Scientist: The target is a bacterial transcription regulator PadR N-terminal domain-containing protein.

Target sequence: MPRLTRPTALVLLALARGLRHGFDVLDATGLESGTVYPILRRLEDAGLVRSHWEPVTESRDAGRPPRRYYELTGAGAEAVREARRRHPDAVEVFAPKGAPGGTPHPA

Starting nanobody: QVQLVETGGGLVQPGGSLRLSCTASGFIFEFRNMTWYRQAPGKQRELVAVIDGFDGSTNYTDSVRGRFTISRDNTKNMVYLQMNSLKPEDTAVYYCNVVGGDSWGQGTQVTVSS

This is the structural model for those sequences.
């Protein structure tokens, strides 16, 4: 199992929320790309994450280059449980930020 | 593939109660935020309630706050909506969903009438 540092926990938690793109993970975690992408690589090498390219037809229809999608494996879900235990401050990054009494907010 | 199956709807009188259930599959349920929506005839689908996947915190649209309760069971991959003090304006098809998902179930009809 890869070392469960705070940046690694943040990446795992972002994926656990259903974020699937490197840009979304960067935005949600506040980490730099030089940190996030090596973490995603190590997690994939360890079988905690898998990835695939979006179909070219989807990227062409959206008018952008193809994106790499990432998702947790079952082993990755176990790593998320440990990340929540060892890094409760990282969990707070993903806490809901909505105003009281308002319409429910996604994510 | 994401699948959501809603059950538990029915016909009730005003002031009555119903408990809706949603079975989820095709994704890692434990950490995802889950939602209930409803759609009345001729209206757009509206968000009713949300439950957080990490700490279980909940939020509700104002018209149901205090009457409806969203809950989840991570061991069964289920989401529930307990609906109390039902009113005719609660009449709708109710859908559950996962936040960030674009797959929908068939929904379950709730009808509140005298």
């Amino acid at each position: 199992m890869p070392r469960l540092t705070r940046p690694t926990a943040l990446v795992l938690l972002a994926l656990a929320r259903g974020l699937r793109h490197g840009f979304d993970v960067l935005d949600a975690t506040g980490l730099e790309s030089g940190t996030v992408y090596p973490i995603l690589r190590r997690l994939e090498d360890a079988g905690l994450v898998r990835s695939h390219w979006e179909p070219v037809t989807e990227s062409r229809d959206a008018g952008r280059p193809p994106r790499r999608y990432y998702e947790l494996t079952g082993a990755g879900a176990e790593a998320v449980r440990e990340a929540r235990r060892r890094h409760p401050d990282a969990v707070e990054v993903f806490a809901p930020k909505g105003a009281p009494g308002g319409t429910p907010h996604p994510a | 593939q994401v699948q959501l199956v809603e059950t538990g709807g029915g016909l009730v009188q005003p002031g009555g109660s119903l408990r809706l259930s949603c079975t989820a599959s095709g994704f890692i349920f434990e950490f995802r935020n889950m939602t209930w929506y409803r759609q009345a005839p001729g209206k757009q689908r509206e968000l009713v309630a949300v439950i957080d996947g990490f700490d279980g915190s909940t939020n509700y649209t104002d018209s149901v706050r205090g009457r409806f309760t969203i809950s989840r069971d991570n061991t069964k991959n289920m989401v529930y909506l307990q609906m109390n003090s039902l009113k005719p304006e609660d009449t709708a098809v109710y859908y559950c969903n996962v936040v960030g998902g674009d797959s929908w179930g068939q929904g379950t009809q709730v009808t509140v009438s005298s």

Colleague: The structures and effects here all come from computational prediction, with no binding measured.

Scientist: Numbering sequentially along each chain, the first mutant is Ser57Asn, in the nanobody's CDR2. What happens?

Colleague: Ser57 has no contacts to speak of, because the starting design has no reliable placement on the target. The predicted effect is neutral. The mutant finds no convincing position either, so the starting sequence remains the working design.

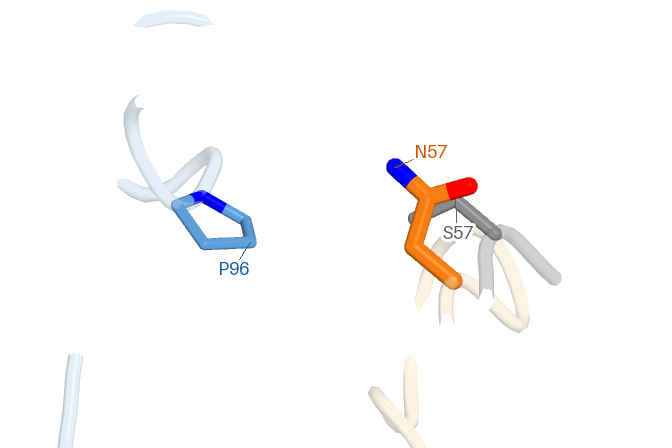
Ser57Asn near target Pro96, with the old side chain in gray, the new one in orange and the target in blue. These views use one predicted model apiece and draw its polar contacts as dashes; the discussion ignores those that don't recur across predictions.

Scientist: What about Asp52Gly, also in CDR2?

Colleague: Asp52 likewise has no dependable contacts. The predicted effect is large and positive, and this becomes the working design. The nanobody now settles onto the target, with Gly52 just brushing target Pro96. Glycine offers little contact itself, so the benefit probably comes from removing an obstructing charged side chain or letting the loop bend differently.

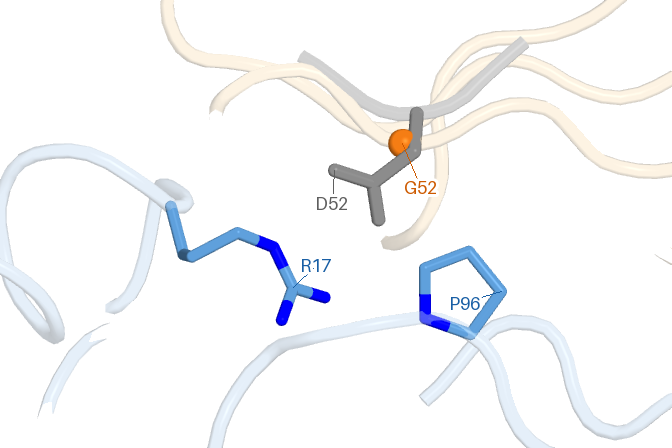
Asp52Gly with target Arg17 and Pro96.

Scientist: And Phe54Pro, further along that loop?

Colleague: Phe54 lies against target Leu13, Arg17, Val80, Arg84 and Val91, and its backbone hydrogen-bonds to Arg84. The swap has a strongly negative predicted effect, leaving no reliable placement. Proline removes the aromatic ring and restricts the backbone, and either could spoil the fit to this largely nonpolar patch.

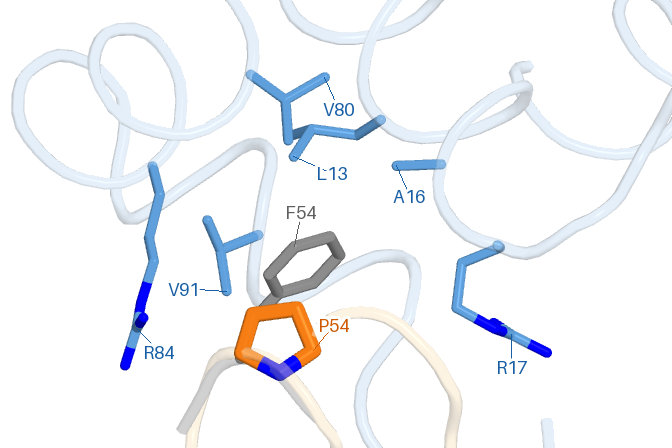
Phe54Pro overlaid on the working design's pose, with target Leu13, Val80, Arg84 and Val91.

Scientist: How does Phe31Ile fare in CDR1?

Colleague: Phe31 nestles among target Ala16, Leu72, Ala77, Val80 and Arg81. The predicted effect is very negative, and the docking becomes uncertain. Isoleucine is hydrophobic too, but shorter and branched, so it probably cannot fill the space as a flat ring does.

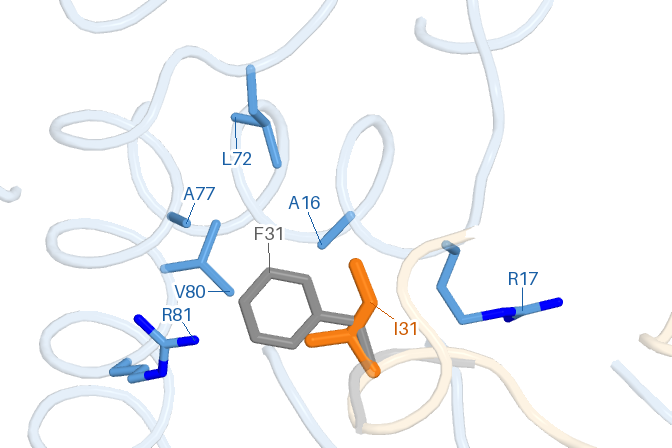
Phe31Ile overlaid on the working design's pose, with target Ala16, Leu72, Ala77, Val80 and Arg81.

Scientist: What does Ser57Tyr do?

Colleague: In the working design, Ser57 grazes target Ala95 and Pro96. Here the prediction is strongly negative, with no trustworthy pose. Tyrosine may be too bulky beside that target loop. The earlier asparagine says little about the available room, since that design had no settled position to lose.

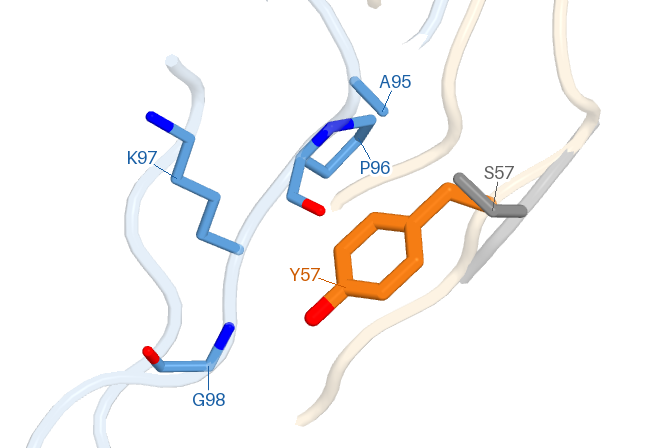
Ser57Tyr overlaid on the working design's pose, with target Ala95, Pro96, Lys97 and Gly98.

Scientist: What about Glu30Gln in CDR1?

Colleague: Glu30 forms a salt bridge with target Arg81. The predicted effect is large and negative, and the nanobody no longer docks convincingly. Glutamine keeps nearly the same shape without the charge, which suggests that the attraction to arginine is what counts.

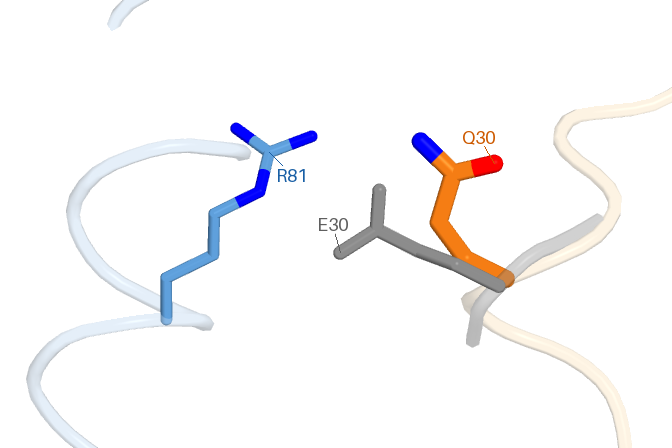
Glu30Gln overlaid on the working design's pose, with target Arg81.

Scientist: And Ile28Val, in the same loop?

Colleague: Ile28 makes only glancing contact with target Ala77. The predicted effect comes out strongly negative. Val28 has no consistent contact. Nanobody Phe54 gains target Phe94, but nanobody Phe31 loses target Leu72, and nanobody Asn33 loses both its packing with target Pro96 and its hydrogen bond to the Pro106 backbone. Ile28 may therefore help position CDR1.

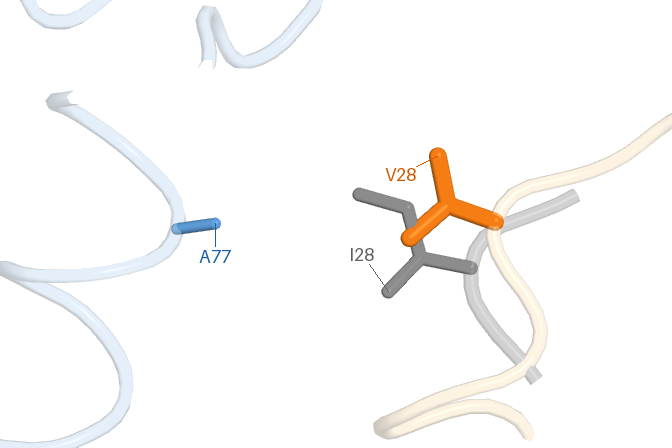
Ile28Val with target Ala77.

Scientist: How about Asn59Ala in CDR2?

Colleague: Asn59 rests against target Gly98. The predicted effect is positive, and the working design takes on this swap. Ala59 lies against target Pro104, as nanobody Val50 now does, while nanobody Phe54 trades target Arg17 for Phe94. A small nonpolar side chain plausibly lets the target's proline-rich tail settle more comfortably.

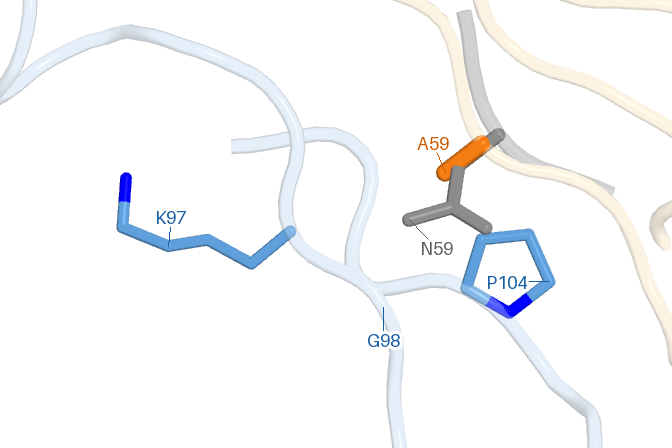
Asn59Ala with target Lys97, Gly98 and Pro104.

Scientist: What comes of Gly56Asp, also in CDR2?

Colleague: Gly56 has no lasting contact with the target. The swap has a positive predicted effect and joins the working design. Asp56 makes no consistent contact either. Framework Leu47 picks up target Pro106, while nanobody Phe54 loses target Ala16 and Phe94. Those shifts don't clearly explain the gain, which may involve the loop's shape or overall charge.

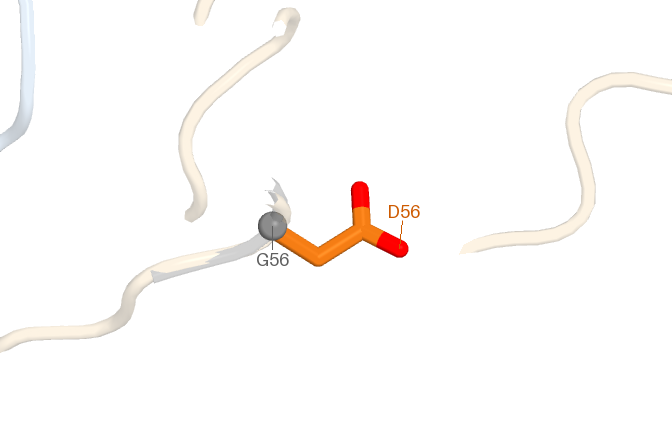
Gly56Asp, with no target residue close enough to be drawn.

Scientist: And its neighbor, with Asp55Thr?

Colleague: Asp55 leans on target Val91. The predicted effect is about neutral, so Asp55 stays. Threonine lightly touches target Val91, Glu92 and Ala95, suggesting that this position does not depend on a negative charge.

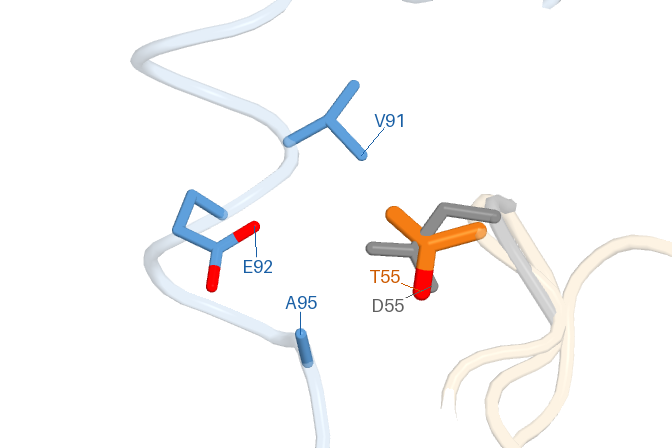
Asp55Thr with target Val91, Glu92 and Ala95.

Scientist: In CDR3, what does Asp102Asn do?

Colleague: Asp102 makes no regular contact with the target. The prediction is essentially unchanged, and the working design stays as it is. Asn102 is also out of contact, which probably explains why losing the charge matters so little.

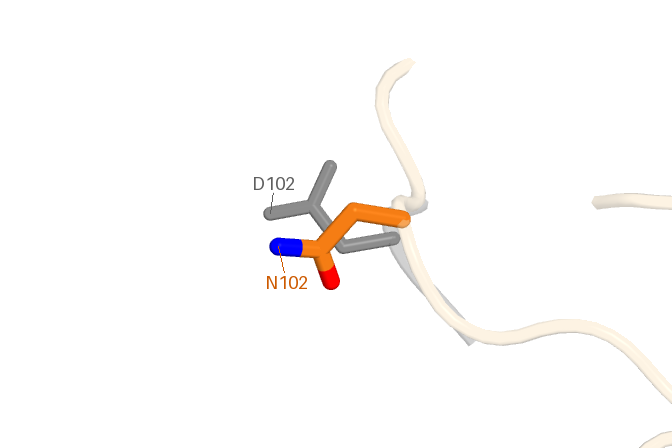
Asp102Asn, with no target residue within drawing range.

Scientist: What about Arg32Leu in CDR1?

Colleague: Arg32 lies along target Arg17 and hydrogen-bonds to its backbone. A large negative effect is predicted, with no dependable docking. Leucine's side chain has neither arginine's reach nor its hydrogen-bond donors. The backbone bond and close packing probably outweigh any repulsion between the two arginines.

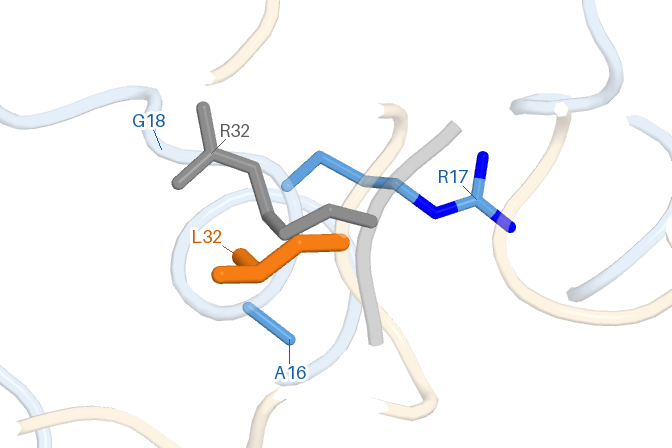
Arg32Leu with target Ala16, Arg17 and Gly18.

Scientist: And Gly101Asn in CDR3?

Colleague: Gly101 has no stable target contact. The predicted effect is neutral, and the swap is not carried forward. Asn101 stays clear of the target too. Nanobody Phe54 gains target Ala16 and Phe94 and loses Val80, so its ring seems able to shift within that patch at little cost.

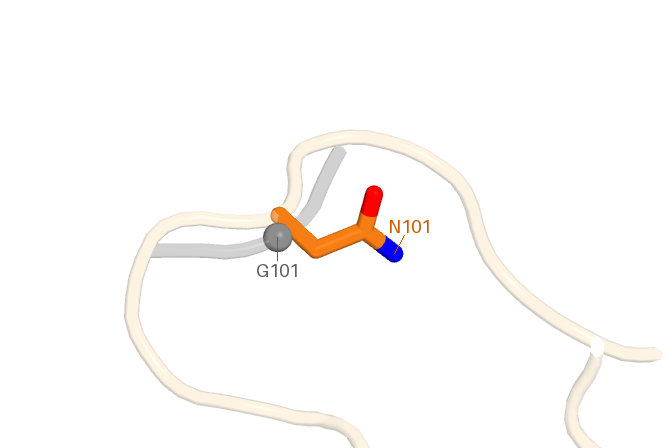
Gly101Asn, with no target residue near enough to show.

Scientist: How does Val99Ala do in that loop?

Colleague: Val99 sits against target Pro106. The predicted effect is negative, so valine stays. Alanine only skims Pro106, and framework Leu47 loses its contact with the same proline. Valine's extra bulk likely helps hold the target's tail against the nanobody.

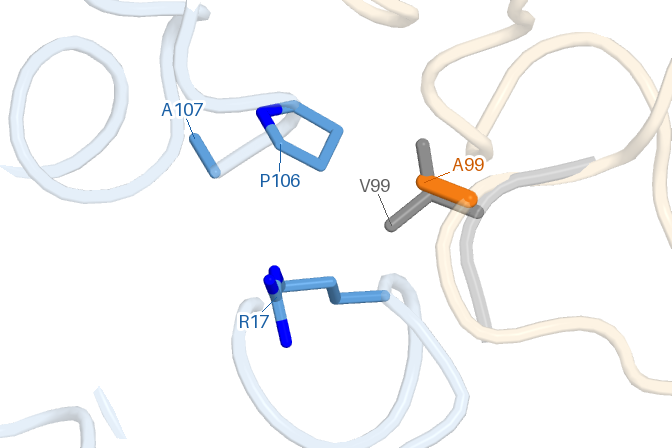
Val99Ala with target Arg17, Pro106 and Ala107.

Scientist: What happens with Ala59Asn, which restores the starting residue?

Colleague: In the current working design, Ala59 lightly touches target Pro96, Lys97, Gly98 and Pro104. The reversal has a strongly negative predicted effect. Asn59 lies against Pro104, but framework Thr61 and Asp62 lose their hydrogen bonds to the backbone of target Gly102. Since both residues at 59 can touch Pro104, alanine's advantage probably lies in leaving room for the tail.

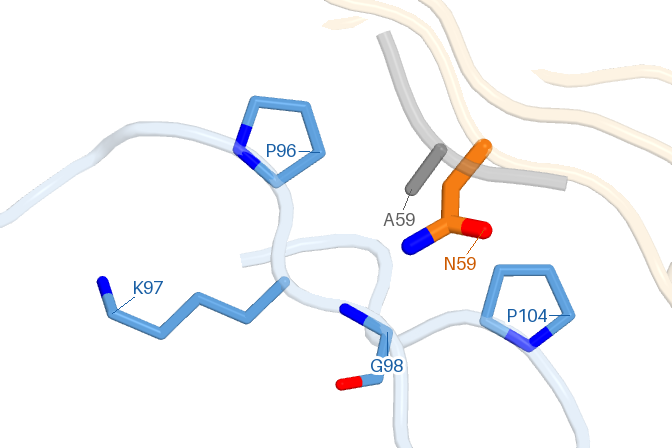
Ala59Asn with target Pro96, Lys97, Gly98 and Pro104.

Scientist: And Asn33Arg in CDR1?

Colleague: Asn33 hydrogen-bonds to the backbones of target Phe94 and Pro106 and rests on Pro96. The predicted effect is negative, and by a wide margin. Arg33 gives up those contacts and puts its positive charge near target Arg17. Nanobody Phe31 gains target Leu72 and nanobody Arg32 gains target Gly18. However, nanobody Val50 loses target Pro96 and Pro106, and framework Thr61 loses its bond to target Gly102. Arginine is probably too long and unfavorably charged for a spot where a compact amide ties down the tail.

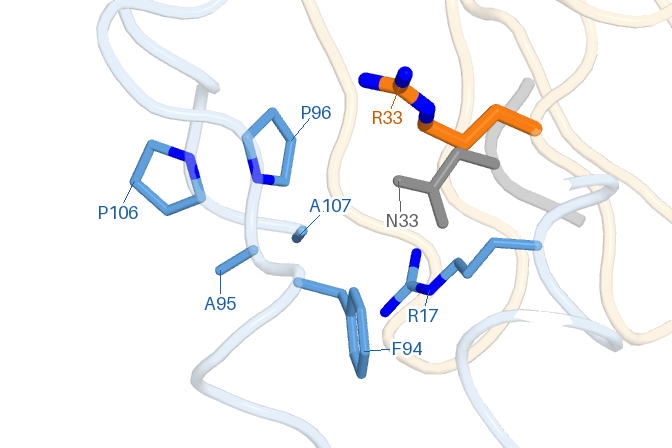
Asn33Arg with target Arg17, Phe94, Pro96 and Pro106.

Scientist: What about Ile28Leu?

Colleague: Ile28 now brushes target Ala77 and Arg81. The swap is predicted to have a large negative effect. Leu28 keeps no consistent contact, although nanobody Arg32 gains target Gly18 and nanobody Phe54 gains target Ala16. The contacts don't account for so large a drop. With both valine and leucine faring poorly, isoleucine's particular length and branching may support the loop.

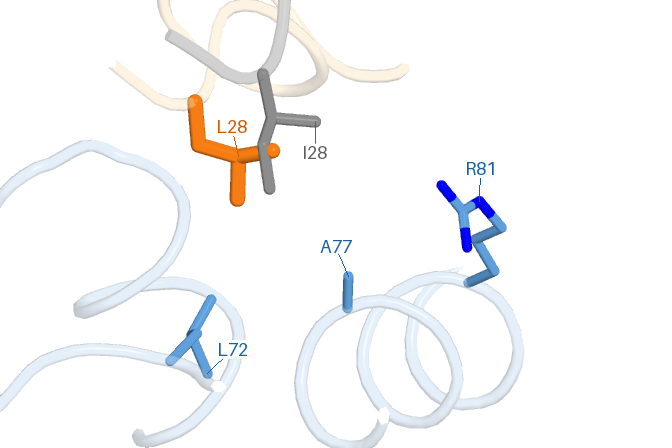
Ile28Leu with target Leu72, Ala77 and Arg81.

Scientist: And Phe54Leu in CDR2?

Colleague: Phe54 covers target Leu13, Val80, Arg84 and Val91, with its backbone hydrogen bond to Arg84. The predicted effect is negative, so phenylalanine stays. Leucine keeps Leu13, Arg84 and the hydrogen bond but loses both valines. Elsewhere, nanobody Arg32 gains target Gly18 and nanobody Ala59 settles against target Pro104. Leucine seems to do part of the ring's job, which fits a smaller penalty than proline's.

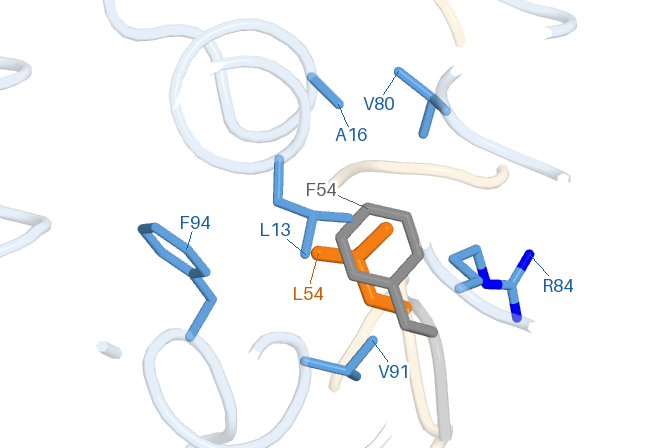
Phe54Leu with target Leu13, Val80, Arg84 and Val91.

Scientist: Which design comes out best overall?

Colleague: The one carrying Asp52Gly, Asn59Ala and Gly56Asp. Its predicted effect relative to the start is strongly positive, though the modelled interface is only moderately certain.

Final nanobody: QVQLVETGGGLVQPGGSLRLSCTASGFIFEFRNMTWYRQAPGKQRELVAVIGGFDDSTAYTDSVRGRFTISRDNTKNMVYLQMNSLKPEDTAVYYCNVVGGDSWGQGTQVTVSS

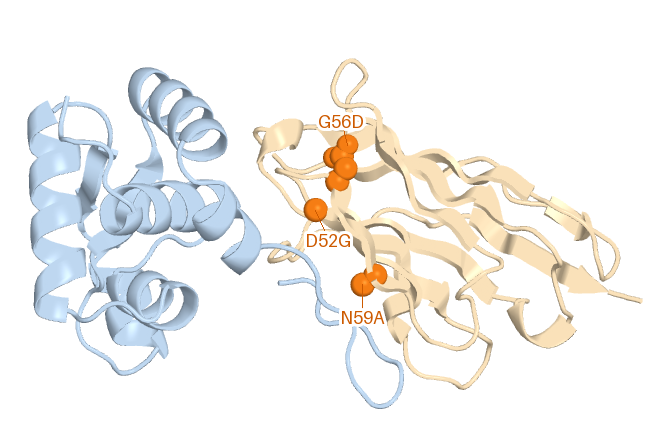
The whole final complex, with the target in pale blue, the nanobody in pale orange and side chains that differ from the start as orange spheres.

Scientist: So what does this target want from a binder?

Colleague: On the target's helices, the predictions favor aromatic rings: nanobody Phe31 against target Ala16, Ala77, Val80 and Arg81, and nanobody Phe54 against target Leu13, Val80, Arg84 and Val91. Beside them, they favor a negative charge at nanobody position 30 for target Arg81, and arginine at 32 to reach the backbone of target Arg17.

Along the target's tail, they favor compact asparagine at nanobody position 33 for backbone hydrogen bonds, and nonpolar Leu47, Val50 and Val99 against the target's prolines. Framework Thr61 and Asp62 bond to the backbone of target Gly102, though the contributions of those two, Leu47 and Val50 are not tested individually.

The nanobody also does best with glycine at 52, alanine at 59, aspartate at 56 and isoleucine at 28, despite their having little or no direct contact. Positions 55, 101 and 102 tolerate the swaps tried. The predictions argue against replacing either ring with an aliphatic side chain, neutralizing Glu30, putting leucine at 32, shrinking Val99, crowding 57 or 59, and placing a long, positive side chain at 33.